# Replacements in a minibinder against a ParE toxin

The target is the ParE toxin of the parDE type II toxin-antitoxin system from Chitinophaga.

Target sequence: MSYTIAYQKVAIEEYELAIDWYAERSEQAAENLVIAIKEKLDLLRTEPDRYRKTYRQFREVALKKYPYSIVYFINEADKMVIITSIYHHKRSPLNKYKKK

Starting minibinder: DALEELREEGRNFLSRASKTGRSEKEKKAFFDFFEPRLREVMIEEGYSPRRVRILIDVWRLFFRSLR

All structures here are computed, and every effect on binding is an estimate that no experiment has tested.

## The binder face opposite target Tyr15

Design 1 combines p.Phe62Tyr and p.Arg67Lys. Phe62, in the binder's helix 3, rests against target Tyr7, Ile12 and Tyr15, while terminal Arg67 has no lasting contact. The pair is predicted to destabilize the complex greatly and is dropped. Tyr62 keeps the same neighbours and hydrogen bonds to the backbone of Ile12, but binder Ser18 and Trp59 lose packing. The extra hydroxyl may crowd a largely nonpolar site, although the two replacements are not tested separately.

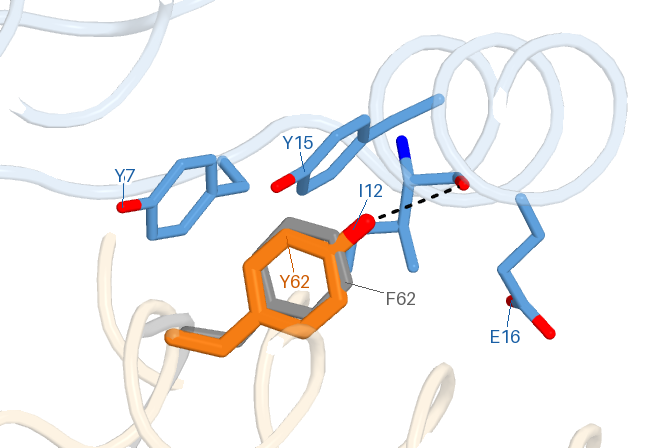
Binder p.Phe62Tyr beside target Tyr7, Ile12 and Tyr15, with the old side chain gray, the new one orange and target residues blue. Throughout, dashed lines are the polar contacts of just the one model drawn; the description keeps to bonds found in a majority of the models.

Design 2 introduces p.Ser18Gln and p.Leu61Ile. In helix 1, Ser18 touches target Ala6 and hydrogen bonds to the backbone of Tyr7; in helix 3, Leu61 lies against target Tyr15, Lys38 and Leu41. The modelled interface improves, and this becomes the parent sequence, the best so far and the basis for further replacements. Gln18 keeps the serine's contacts and also packs against Tyr7, whereas Ile61 gives up Leu41. Glutamine's longer reach may suit the target's strand, but either replacement could be responsible.

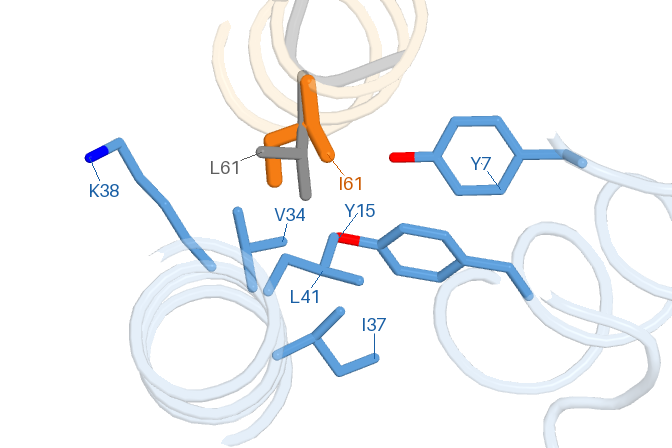
Binder p.Leu61Ile with target Tyr15, Lys38 and Leu41.

Design 3 makes p.Val58Trp, at a helix 3 position that meets target Tyr15 and Ile19. Predicted affinity is much lower, so valine stays. The indole also reaches target Glu16 and Val34, but binder Ile61 loses Tyr15 and binder Arg50 stops packing against Glu31. The ring probably takes more room than the site offers, displacing its neighbours.

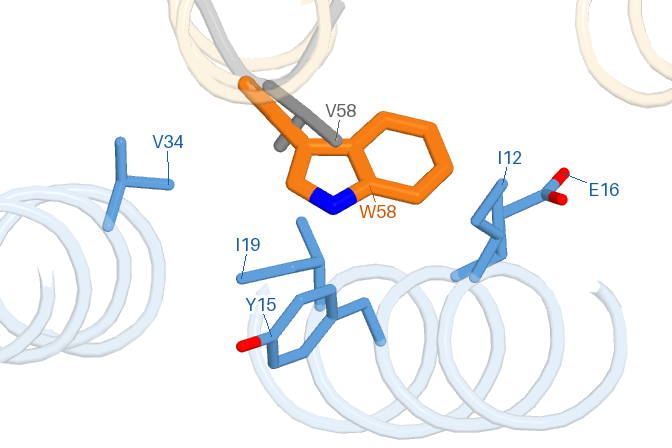
Binder p.Val58Trp among target Tyr15, Glu16, Ile19 and Val34.

Design 4 carries p.Phe62Val, replacing the ring that sits against target Tyr7, Ile12 and Tyr15. This is predicted to improve binding and enters the parent sequence. Valine reaches the same residues. Binder Trp59 regains target Ile12 and binder Arg51 forms a salt bridge with Glu24, though binder Leu14 and Ile61 lose some packing. A compact side chain seems to let the helix settle better than phenylalanine or tyrosine does.

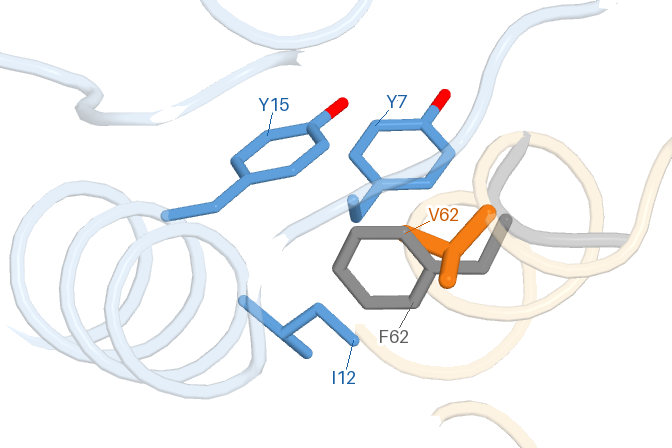
Binder p.Phe62Val against target Tyr7, Ile12 and Tyr15.

Design 5 pairs p.Asn12Asp with p.Val58Phe. Binder Asn12, in helix 1, hydrogen bonds to target Lys9, and Val58 contacts target Tyr15 and Ile19. The modelled interface deteriorates sharply, and neither is kept. Asp12 forms a salt bridge with Lys9, and Phe58 extends to Glu16, while binder Val62 loses Tyr15. The resemblance to Trp58 suggests crowding again, leaving the aspartate's own effect unknown.

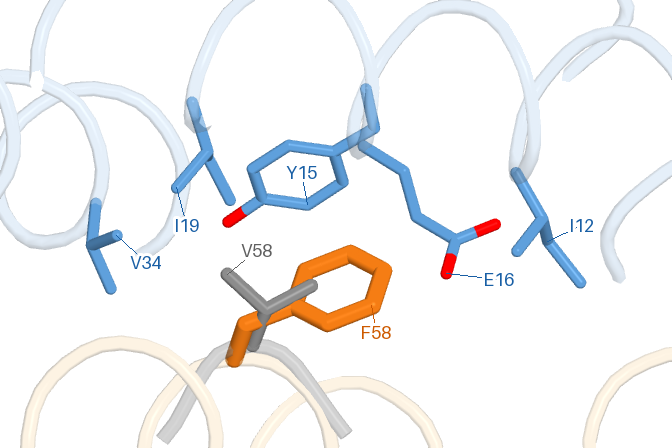
Binder p.Val58Phe near target Tyr15, Glu16 and Ile19.

## Charged and nonpolar contacts of helices 1 and 3

Design 6 contains p.Arg50Asn and p.Ile61Glu. Arg50, early in helix 3, lies along target Glu27, Gln28 and Glu31, with a hydrogen bond to Gln28 and a salt bridge to Glu31. Ile61 now touches only target Lys38. Together they are predicted to impair binding, so the parent sequence stands. Asn50 makes just a hydrogen bond to Glu27. Glu61 gains a salt bridge with target Arg45, but binder residues 54, 58 and 62 each lose a packing partner. The new charge pairing apparently cannot offset the lost arginine and rearranged packing.

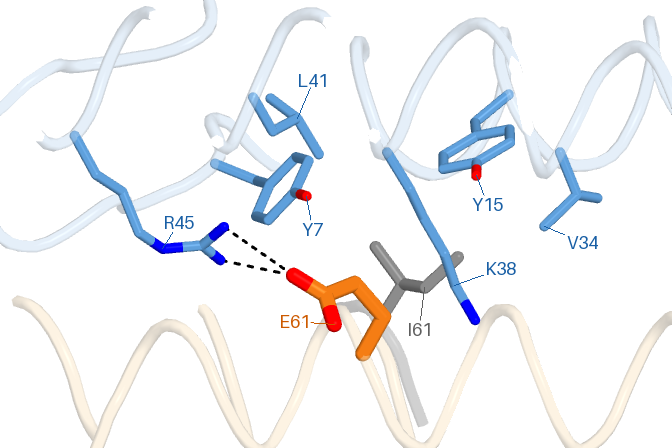
Binder p.Ile61Glu with target Tyr15, Lys38 and Arg45.

Design 7 tests p.Arg11His in helix 1. The arginine stretches across target Lys9, Ile12 and Glu13 and forms salt bridges with Glu13 and Glu16. The replacement is predicted to destabilize the complex severely and is discarded. Histidine preserves the packing but neither salt bridge, and binder Asn12 loses its hydrogen bond to Lys9. Shorter and mostly uncharged, histidine is probably a poor partner for these glutamates.

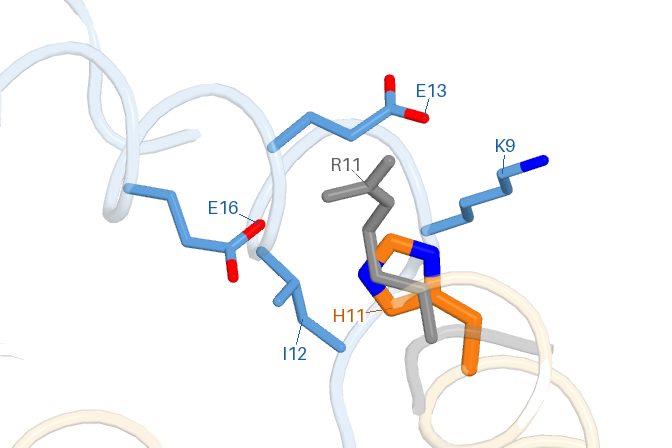
Binder p.Arg11His facing target Lys9, Ile12, Glu13 and Glu16.

Design 8 brings in p.Leu14Met, where the helix 1 leucine only grazes target Tyr7 and Ile12. Predicted affinity is essentially unchanged, and leucine remains. Methionine does settle against Ile12, but this peripheral contact seems to add little.

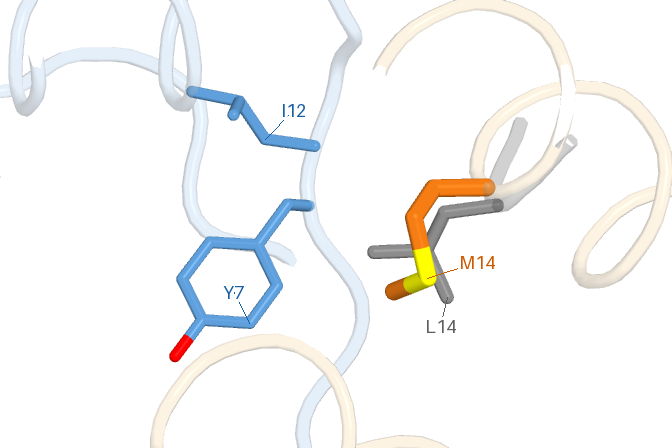
Binder p.Leu14Met beside target Tyr7 and Ile12.

Design 9 joins p.Arg50Met to p.Ile61Leu. Arg50 engages target Glu27, Gln28 and Glu31, and Ile61 leans on target Lys38. The modelled interface deteriorates markedly, and both are set aside. Leu61 recovers target Tyr15 and Leu41, while Met50 lies against Glu27 and Glu31 with no salt bridge or hydrogen bond. As in design 6, losing a positive charge beside these glutamates is a plausible cause, but both designs also alter position 61.

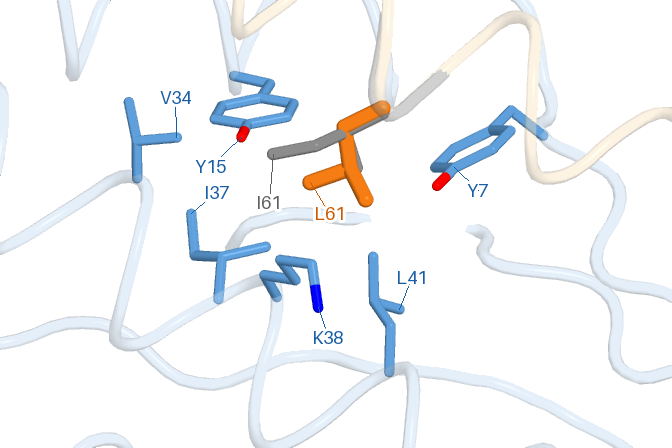
Binder p.Ile61Leu with target Tyr15, Lys38 and Leu41.

## Helix 1 and the target's N-terminal region

Design 10 consists of p.Leu14Val and p.Pro36Lys. Leu14 brushes target Tyr7 and Ile12, and Pro36, in helix 2, makes no steady contact. Predicted affinity is higher, and both join the parent sequence. Val14 packs against Ile12, while Lys36 stays clear of the target. Binder Arg50 and Arg64 gain salt bridges with Glu27 and Asp42 respectively, and binder Ser65 meets Tyr7, though Arg51 releases Glu24. Met14 also reached Ile12 without benefit, so that contact alone is an unlikely explanation. Removing a proline may regularize helix 2, but its contribution is not isolated.

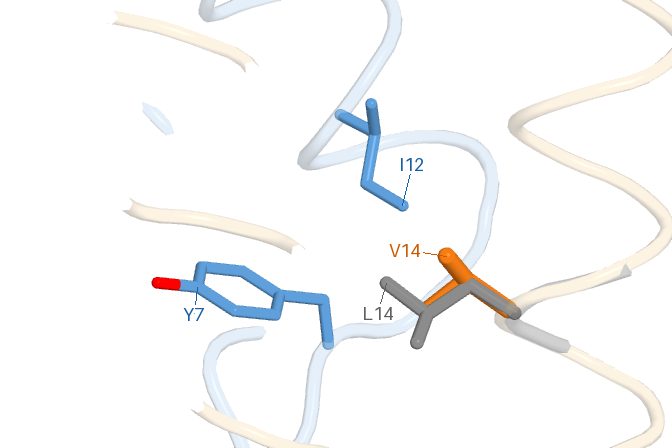
Binder p.Leu14Val next to target Tyr7 and Ile12.

Design 11 applies p.Arg11Tyr and p.Val58Leu. Arg11 covers target Lys9 and Ile12 and pairs with Glu13 and Glu16; Val58 sits against target Tyr15 and Ile19. The combination is predicted to impair binding heavily and goes no further. Tyr11 offers a hydrogen bond to Glu16 in place of the salt bridges. Leu58 extends to Glu16, and binder Val14 and Val62 both lose Ile12. Lost charge at 11 and added bulk at 58 each echo earlier designs, so both may contribute.

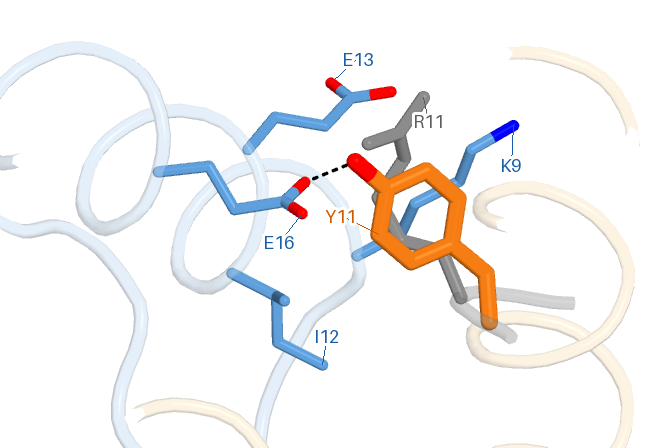
Binder p.Arg11Tyr across target Lys9, Ile12, Glu13 and Glu16.

Design 12 makes p.Gln18Lys and p.Trp59His. Gln18 contacts target Ala6 and hydrogen bonds to the Tyr7 backbone. Trp59, in helix 3, covers target Ile12 and Glu16 and hydrogen bonds to the latter. These replacements are predicted to destabilize the complex, and the parent sequence is retained. Lys18 trades its strand contacts for target Met80, and the smaller His59 holds no steady contact. Either loss could account for the result.

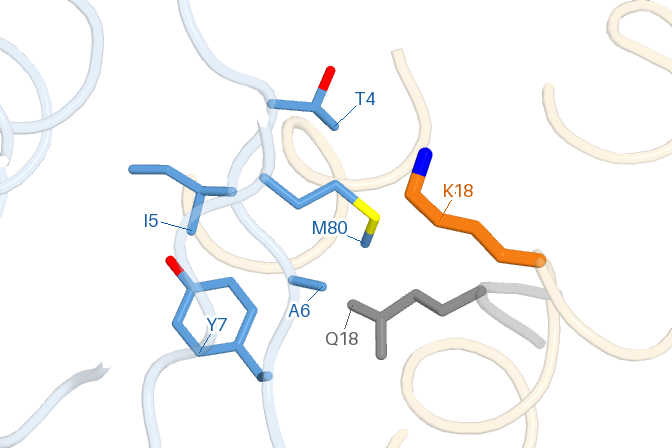
Binder p.Gln18Lys with target Ala6, Tyr7 and Met80.

Design 13 introduces p.Ser15Asp at a helix 1 position with no persistent contact in the parent sequence. The modelled interface is about as good as before, so serine stays. Asp15 touches target Lys9 without forming a salt bridge, while binder Arg11 stops packing there. One contact may simply substitute for the other.

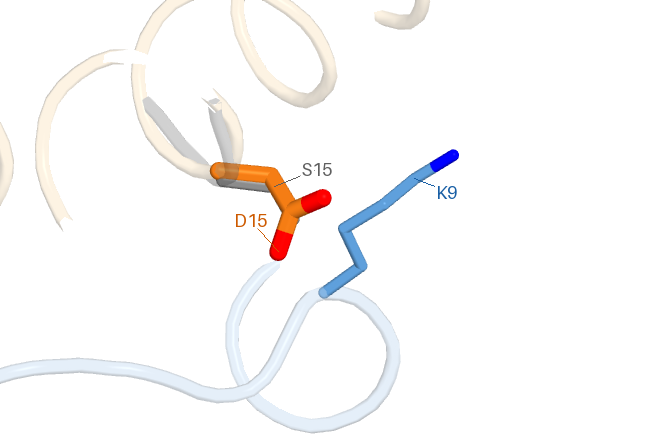
Binder p.Ser15Asp near target Lys9.

## Along helix 3

Design 14 shortens a side chain that skims target Glu16, through p.Leu55Ala. Predicted binding holds roughly level, and the replacement is not adopted. Ala55 is out of contact, and binder Trp59 loses its hydrogen bond to Glu16. Neither the leucine nor that bond appears essential.

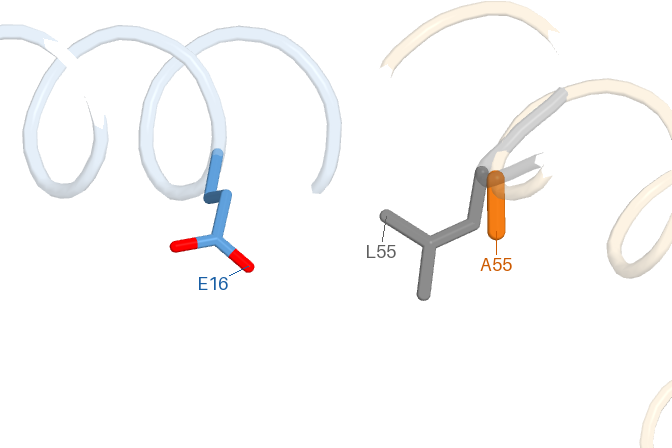
Binder p.Leu55Ala opposite target Glu16.

Design 15 combines p.Ile54Val and p.Arg64Met. Ile54 lies against target Glu27, Ala30 and Glu31. Arg64 forms a salt bridge with target Asp42 and touches Arg45, with the like charges of Arg45 and Lys38 close by. Predicted affinity is lower, so both original residues remain. Val54 no longer reaches Glu27, binder Arg50 loses its salt bridge there, and Met64 leaves the interface. Any relief from repulsion seems too small to repay these losses, whose separate costs are unknown.

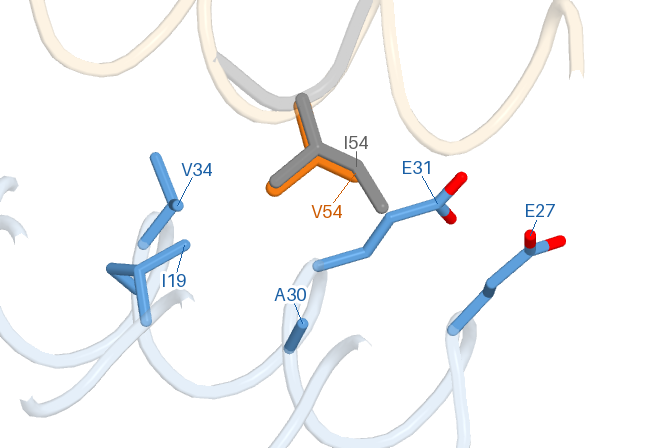
Binder p.Ile54Val with target Glu27, Ala30 and Glu31.

Design 16 restores a starting residue with p.Val62Phe, where valine contacts target Tyr7, Ile12 and Tyr15. The reversal is predicted to impair binding, and valine is kept. Phenylalanine touches the same residues and binder Ile61 regains Tyr15, while binder Trp59 loses its hydrogen bond to Glu16. These shifts explain little, but the outcome agrees with design 4 in suggesting that a smaller side chain fits better.

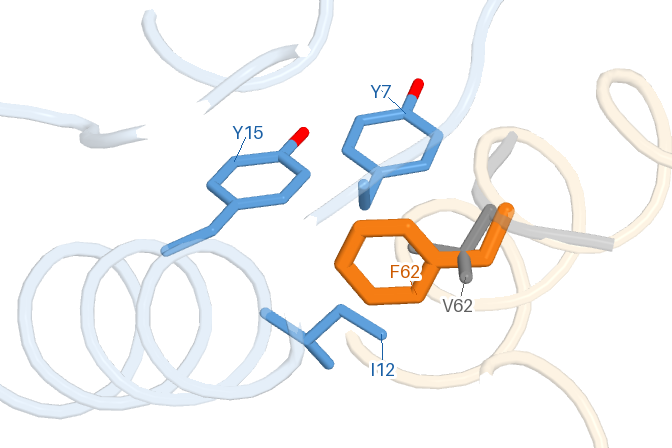
Binder p.Val62Phe against target Tyr7, Ile12 and Tyr15.

## The binder and its target surface

The best overall is design 10, which carries p.Leu14Val, p.Ser18Gln, p.Pro36Lys, p.Leu61Ile and p.Phe62Val. Its predicted affinity is far higher than that of the starting minibinder, and its interface is modelled with confidence.

Final sequence: DALEELREEGRNFVSRAQKTGRSEKEKKAFFDFFEKRLREVMIEEGYSPRRVRILIDVWRIVFRSLR

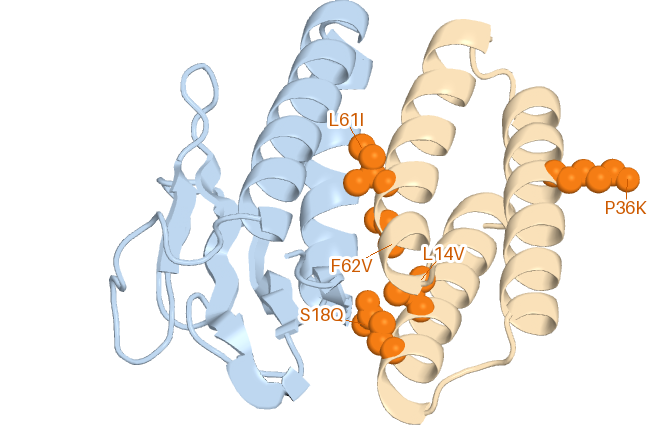
The whole final complex, with the target pale blue, the binder pale orange and side chains that differ from the start as orange spheres.

The predictions favor compact nonpolar side chains over target Tyr7, Ile12, Tyr15 and Ile19. Valine is preferred at binder positions 58 and 62, where aromatic rings are best avoided; leucine at 58 also belongs to a much poorer design. Ile54, Trp59 and Ile61 extend this packing, though their support comes only from paired replacements.

Around that core, the models favor long, positive side chains facing the target's acidic residues. The clearest case is binder Arg11, opposite Glu13 and Glu16. Paired replacements also support Arg50 at Glu27 and Glu31 and, more tentatively, Arg64 at Asp42 and a neutral Gln18 that hydrogen bonds to the Tyr7 backbone. Binder Arg7 and Arg51 pair with target Asp20 but are never varied, while positions 14, 15 and 55 tolerate the replacements tried. Above all, the predictions argue against enlarging the core valines or neutralizing the arginines at 11 and 50, even when the new side chain touches more of the target.